# Mutating a nanobody against Peptidase B

A helical tryptophan stood out at this site on Peptidase B from Enterobacterales, offering its broad indole ring beside an arginine. Strands bearing aliphatic side chains and several polar loops made up much of the remaining surface.

Target sequence: MTTETMQITLSHQPADARWGEKALLSTNNDGITIHLTGNGKLGAIQRAARKIDGQGIRQVTLAGEGWGLEQSWAFWQGFRGPKGQRSVEWPQLSADDRQELDRRLKIVDWVRDTINMPAEDLGPEQLRPAPLT

Starting nanobody (VHH): QVQLQESGGGLVQAGGSLRLSCAASRSLGLINFMNWYRQPPGMQRELVATIDIIGNTDYADSVKGRFTISRDRARNTVYLQMNSLKPEDTGVYYCNANVKWSRRSPIEDYWGQGTQVTVSS

Structure prediction before any mutation:
Amino acid sequence: MTTETMQITLSHQPADARWGEKALLSTNNDGITIHLTGNGKLGAIQRAARKIDGQGIRQVTLAGEGWGLEQSWAFWQGFRGPKGQRSVEWPQLSADDRQELDRRLKIVDWVRDTINMPAEDLGPEQLRPAPLT
Amino acid sequence: QVQLQESGGGLVQAGGSLRLSCAASRSLGLINFMNWYRQPPGMQRELVATIDIIGNTDYADSVKGRFTISRDRARNTVYLQMNSLKPEDTGVYYCNANVKWSRRSPIEDYWGQGTQVTVSS
């Protein structure tokens, strides 16, 4: 079974002029390119990822150069949604960087799940008798 | 296989508006561009507008500011809103899709049958 993902690359060059030189994203024969031509490149990655998720794209591969720990993390922060399954094929990271990414992913999922749980599931530790039921 | 079906063409007075639709018979592949072409009488088919999978658009200079391409991904449909029509906009309008079903697949072209647009003086 093979599931094809959308390939996401980074570029420090502007998009083709036909799309406007300040365009954040472009589509090409290999997938989608995020154009990092301005300041705040991590924020741009996050905004681009949010737009990609907004188009209903749920399975991606972070491909090509420039995908380090911080860039991969920024992408995830924009790509993750409140609900639904998402899949990211992470770039080749060092063992230490991959471990740190995995640690961040687990922490964010815990916070998100805690915020979204019903109140009775999120109660603080309390000393009270259990009801007879 | 993808089938493309245009609708919305017709006869309209100069200055008027028409909205063309192109329905695809299924969702398109991994990477796609949706395009509108037109063929004026006695002339070659020309690109009018294009939209990519992330919503970027581009237009022929002759229609910028008057025509708007858009898509509804849930309905597998692309639209061309044509405002301030001129007699020179007369022609057969074709929906076209450039599709890659996977990253290693070649680009495949799909064409609709065309819809006539006639703009009278």

Every structure and binding outcome here came from prediction, with nothing measured. Residues are numbered sequentially along each chain, not by an antibody scheme.

In the starting model, the binder's Phe33, Thr50, Asn56 and Asp58 gathered around target Trp19. Its Ile53 and Ile54 covered a strand patch including target Met6, Leu25, Thr27 and Ile32, while its Arg103 reached the target's N-terminal segment. This design was the first template, meaning the best so far, from which each variant was made.

## Asp52 to Leu and Ser102 to Arg

This variant was predicted to be a much weaker binder than the template. Asp52 in CDR2 had hydrogen-bonded to target Thr27, whereas Ser102 in CDR3 had only grazed target Glu4. Leucine cannot make that bond, which may have mattered, but the variant could not be placed reliably and neither mutation was tested alone.

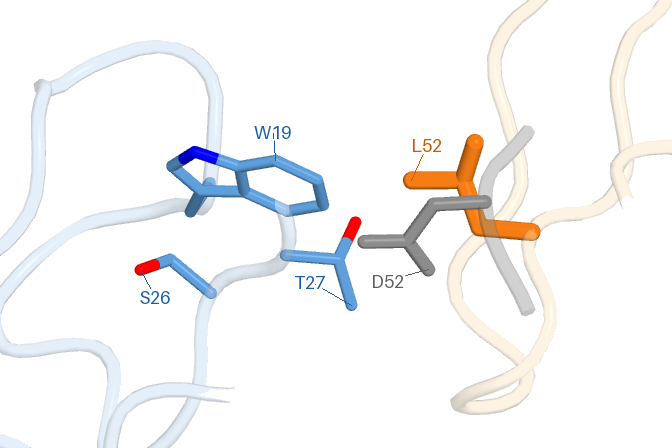
Asp52 to Leu, with the old side chain gray, the new one orange, and target Trp19, Ser26 and Thr27 blue. These views use one predicted model apiece and draw its polar contacts as dashes; some don't hold up in repeat predictions, and the text doesn't count them.

## Leu30 to Lys and Arg103 to Tyr

With these mutations, the nanobody was expected to bind far less avidly. Leu30 in CDR1 had rested on target Glu4 and Met6, and Arg103 in CDR3 had formed a salt bridge with target Glu4 and hydrogen bonds with Thr5. A charged lysine may have suited the methionine poorly, though no credible complex emerged to show it.

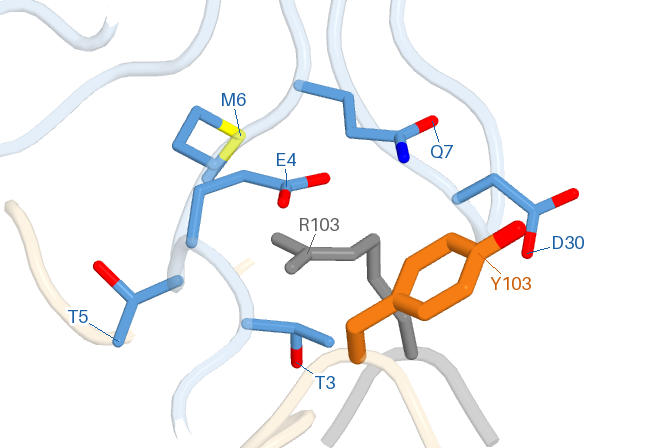
Arg103 to Tyr beside target Glu4, Thr5, Gln7 and Asp30.

## Ile54 to Pro and Asn56 to Tyr

In short, the prediction for this CDR2 pair was much worse. Ile54 had lain against target Leu25, Ser26 and Ile32, while Asn56 had touched target Trp19 and hydrogen-bonded to the Leu25 backbone. Proline restricts a loop and tyrosine needs more room, so either could explain the failure to dock convincingly.

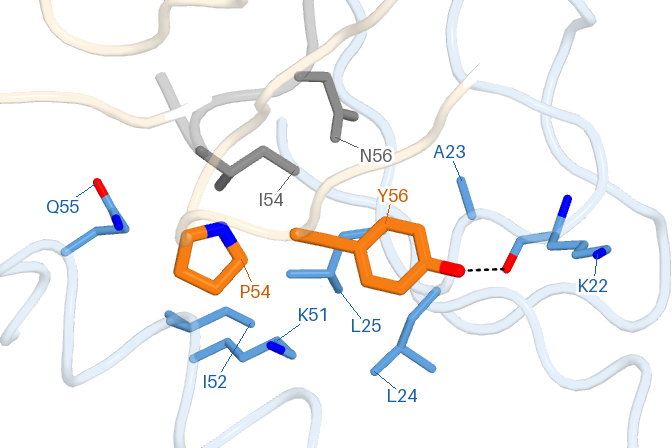
Ile54 to Pro and Asn56 to Tyr, with target Ala23, Leu25, Lys51 and Gln55.

## Leu30 to Ile and Asp58 to Gly

My reading of this prediction was a probable large loss in affinity. Asp58 in CDR2 had contacted target Trp19 and paired with the charge of Arg18. Glycine removed that side chain altogether, while isoleucine altered the shape that had met target Glu4 and Met6. Without a dependable model, I could not separate the effects.

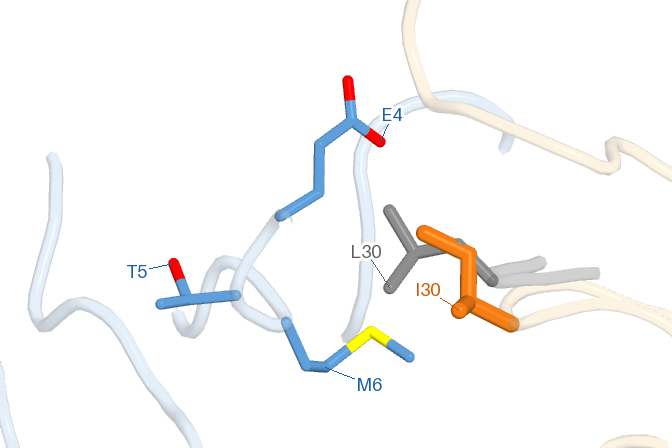
Leu30 to Ile near target Glu4, Thr5 and Met6.

## Leu30 to Val and Ile53 to Val

Set against the template, still the starting design, this variant's computed binding was far inferior. Ile53 in CDR2 had sat against target Met6, Thr27 and Ile32, sharing the methionine with binder Leu30. Shortening both side chains plausibly left that patch poorly covered, although the new contacts were too uncertain to read.

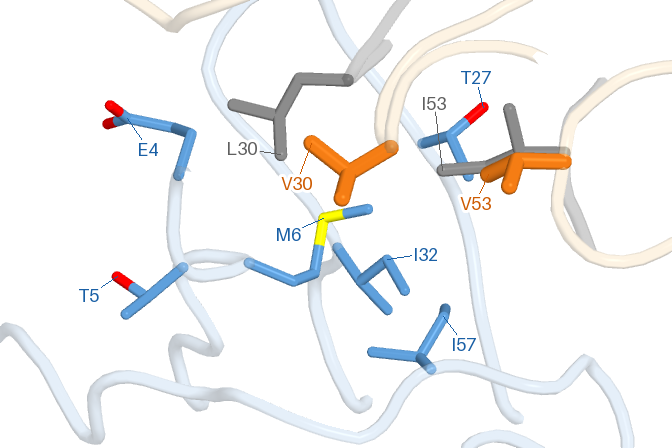
Ile53 to Val and Leu30 to Val, with target Glu4, Met6, Thr27 and Ile32.

## Ile53 to Leu and Asp58 to Asn

This variant was modelled as a stronger binder and became the template. Leu53 kept the isoleucine's partners, reached target Ile57 as well, and hydrogen-bonded through its backbone to target Thr27. Binder Asp52 also gained a bond to that threonine's backbone. Asn58 stayed on target Trp19 but gave up the Arg18 salt bridge, which was evidently dispensable here. Leucine branches farther from the main chain and may have seated CDR2 better, but the gain belonged to the pair.

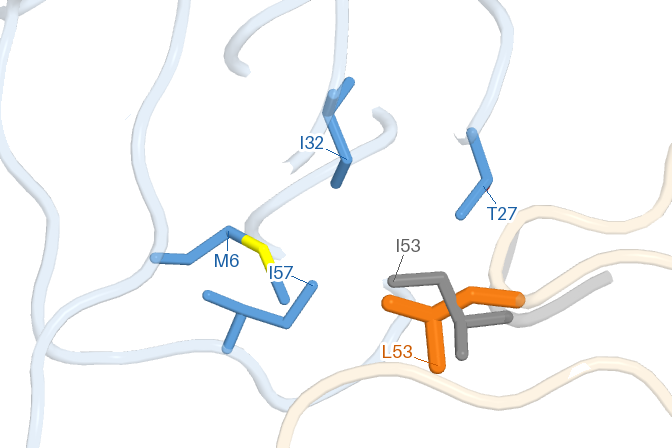
Ile53 to Leu among target Met6, Thr27, Ile32 and Ile57.

## Asn56 to His and Trp101 to His

With two new histidines, the nanobody was predicted to bind much less avidly, and it found no settled position. Trp101 in CDR3 had scarcely met target Glu4, so my suspicion fell on binder position 56. An imidazole ring might not have fitted where asparagine had linked target Trp19 and the Leu25 backbone.

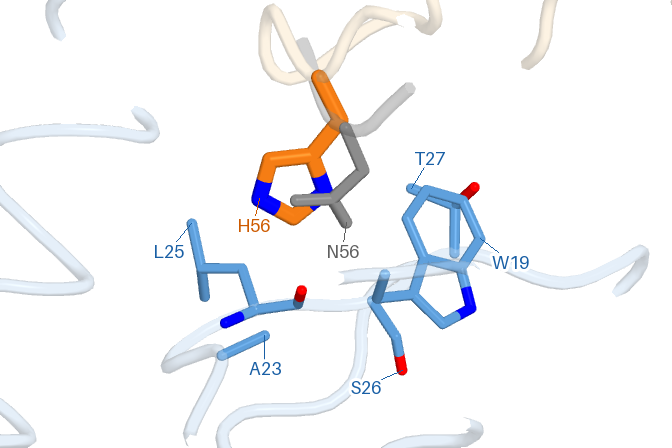
Asn56 to His beside target Trp19, Ala23 and Leu25.

## Ile54 to Val and Arg103 to Tyr

In a word, the prediction was better, and both mutations were carried forward. Val54 retained target Leu25 and Ile32 and picked up Ser26. Tyr103 lost the salt bridge to target Glu4 but still lay against it and Gln7, adding contact with Asp30 and a hydrogen bond to the Gln7 backbone.

Those gains apparently outweighed the loss of CDR1 contacts with target Met6 and Asp30, and of binder Lys100's bond to target Asn29. The tyrosine's earlier failure therefore probably reflected its partner, Lys30, or the older template.

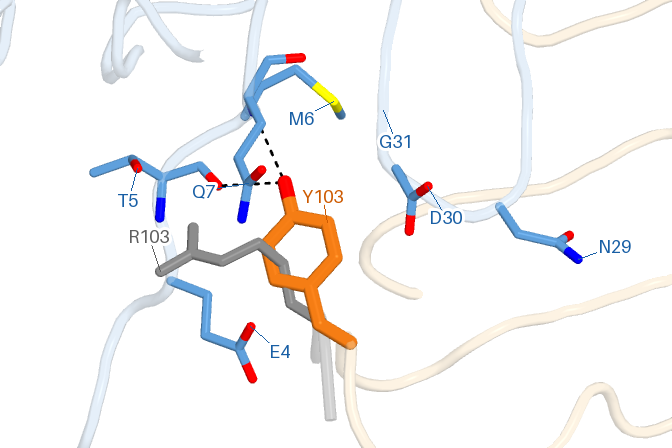
Arg103 to Tyr with target Glu4, Thr5, Gln7 and Asp30.

## Asn56 to Leu and Asn58 to Trp

I read this model as a probable loss in affinity. Leu56 touched target Trp19, Ala23 and Ser26, and Trp58 remained against target Arg18 and Trp19. However, the asparagines' hydrogen bonds to the target backbone, at Leu25 and, in this template, Arg18, were gone. Added hydrophobic bulk seemed a poor exchange for those polar contacts.

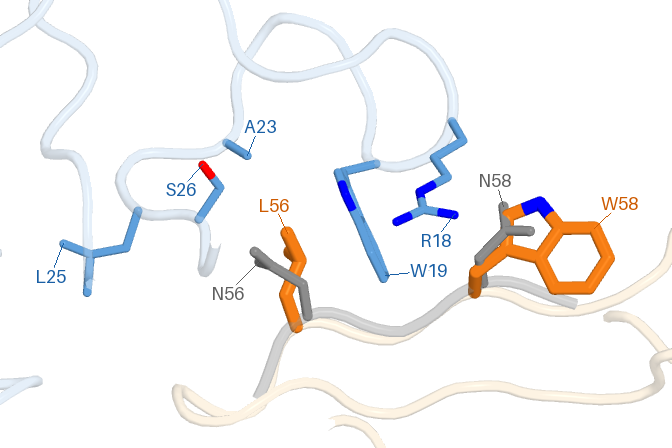
Asn56 to Leu and Asn58 to Trp near target Arg18, Trp19, Ala23 and Leu25.

## Leu30 to Glu and Val54 to His

Compared with the template, predicted binding was far inferior, with no trustworthy arrangement of the complex. Leu30 had leaned on target Glu4, which a glutamate could repel. Histidine meanwhile put a larger, polar ring where Val54 had met target Leu25 and Ile32. Either mismatch might have been enough.

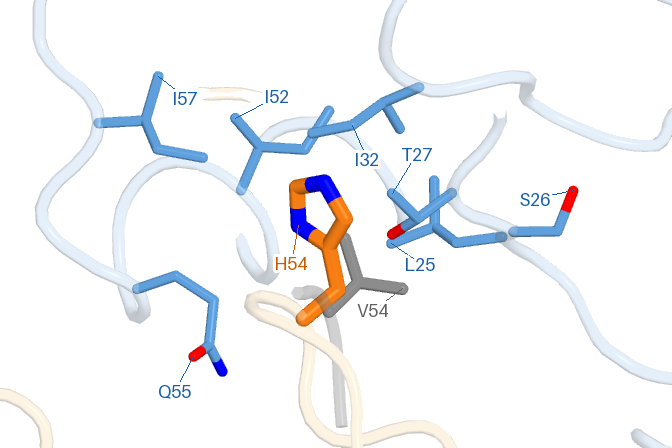
Val54 to His, laid onto the earlier design's pose, with target Leu25, Ser26 and Ile32.

## Val54 to Gly and Asn56 to Val

This variant was computed to be a much weaker binder, and its placement was unresolved. Glycine removed the side chain covering target Leu25 and Ile32 and probably loosened CDR2. Valine, for its part, could not reproduce Asn56's hydrogen bond to the target backbone.

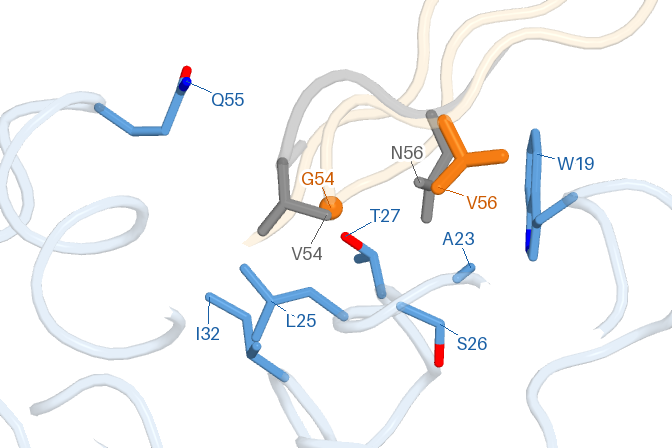
Val54 to Gly and Asn56 to Val, laid onto the earlier design's pose, with target Trp19, Leu25 and Ile32.

## Leu30 to Ile and Phe33 to Tyr

With this CDR1 pair, the nanobody was expected to bind less avidly. Tyr33 preserved the phenylalanine's packing against target Trp19 and Thr27 and added a bond to the Thr27 backbone. Ile30 reached target Met6 as well as Glu4, while binder Ile31 lost target Asn29. These contacts did not explain the decline.

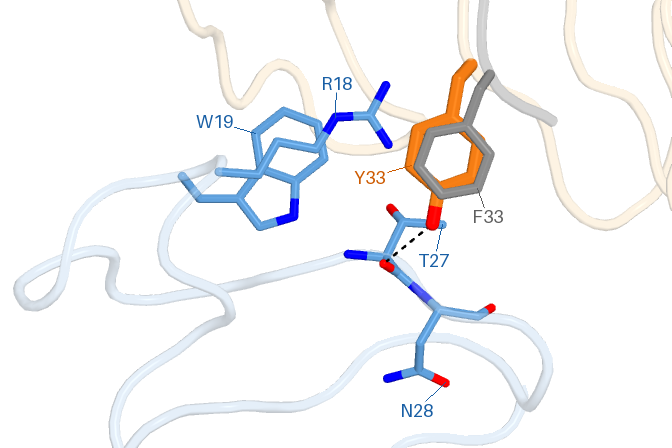
Phe33 to Tyr beside target Arg18, Trp19, Thr27 and Asn28.

## Asn56 to Trp and Ser102 to Thr

The computed verdict, in a word, was worse, so the template stood. Trp56 exchanged the bond to target Leu25 for one to the Trp19 backbone and lay against Lys22 and Ala23, while Thr102 hydrogen-bonded to target Glu4. The binder shifted, bringing its Phe33 and Asn35 to target Arg18 but drawing its Thr50 off Trp19. Accommodating the indole may have cost more than the new contacts returned.

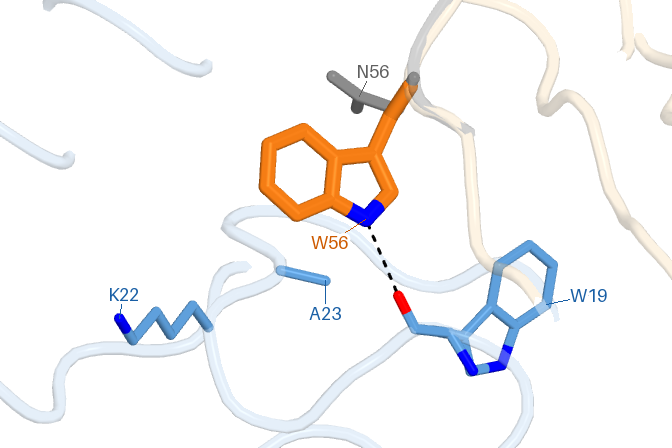
Asn56 to Trp, with the old binder laid onto the new pose, near target Trp19, Lys22 and Ala23.

## Leu30 to Gly and Ile31 to Gly

Here I read the prediction as a steep drop in affinity. Leu30 had touched target Glu4, and Ile31 target Asn29. Adjacent glycines would strip away that packing and make CDR1 more flexible, which may explain why no clear binding mode remained.

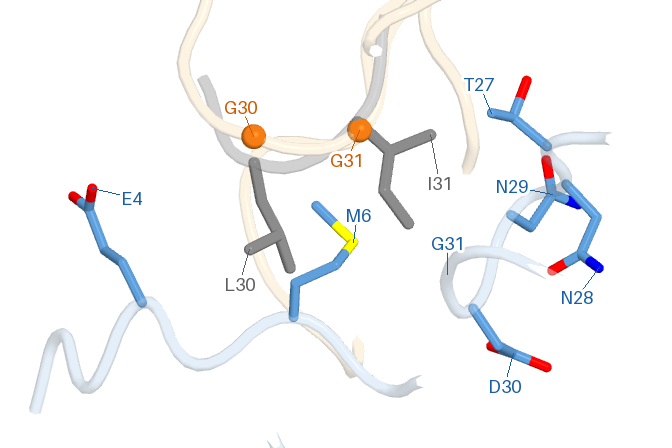
Ile31 to Gly and Leu30 to Gly, with target Glu4, Met6 and Asn29.

## Asn56 to Asp and Pro106 to Arg

Against the template, this variant's modelled binding was superior, and both mutations were kept. Asp56 left target Trp19 and Leu25 to form a salt bridge with the target's helical Lys51. In CDR3, Arg106 settled against target Asn29, where proline had made no consistent contact.

The binder shifted, so that its Asn35 and framework Leu47 engaged target Arg18, its Ile31 moved from target Asn29 to Met6, and its Leu30 left target Glu4. The new charge pair offered a plausible reason for the gain, although neither mutation was isolated.

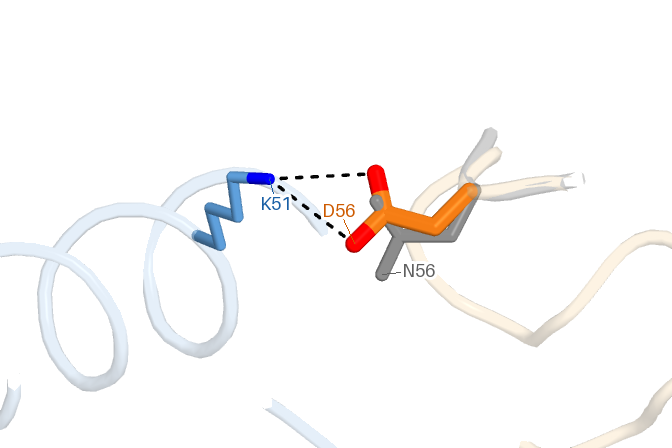
Asn56 to Asp, with the old binder laid onto the new pose, beside target Lys51.

## The design with Leu53, Val54, Asp56, Asn58, Tyr103 and Arg106

That last variant was the best overall, with a confidently modelled interface and far better predicted binding than the start.

Final sequence: QVQLQESGGGLVQAGGSLRLSCAASRSLGLINFMNWYRQPPGMQRELVATIDLVGDTNYADSVKGRFTISRDRARNTVYLQMNSLKPEDTGVYYCNANVKWSYRSRIEDYWGQGTQVTVSS

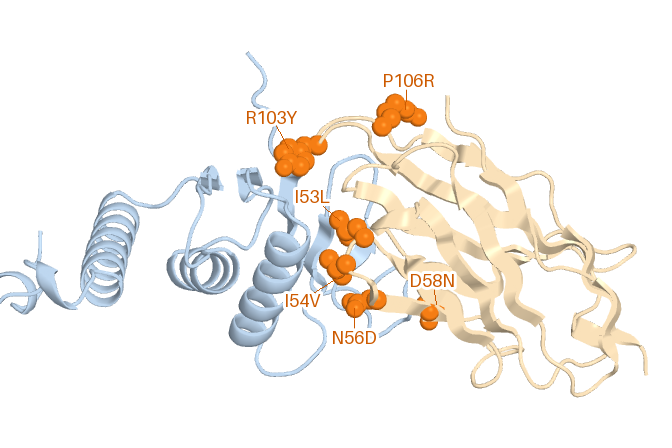
The final complex, with the target pale blue, the binder pale orange, and side chains that differ from the start as orange spheres.

## What the target wanted from a binder

Around target Trp19 and Arg18, the predictions favored aromatic packing from binder Phe33, supported by neutral hydrogen-bonding groups at Asn35, Thr50 and Asn58. Over target Ile32 and Leu25, they favored aliphatic side chains, the binder's Leu53 and Val54. Binder position 56 did best with a short polar residue, either asparagine bonding to the target backbone or aspartate facing target Lys51.

CDR3 carried much of the remaining interface. In the final model, Tyr103 lay across target Glu4 to Met6, Ile57 and Gln59, and Arg104 hydrogen-bonded to target Thr5 and Thr61. The binder's Lys100, Arg106 and Ile107 surrounded target Asn29.

The predictions disfavored variants with glycine at contacting positions, proline or histidine at binder position 54, rings or aliphatic groups at 56, or replacements for Leu30, Phe33 or Asp52. Because mutations always came in pairs, each of these single-position preferences remained an inference.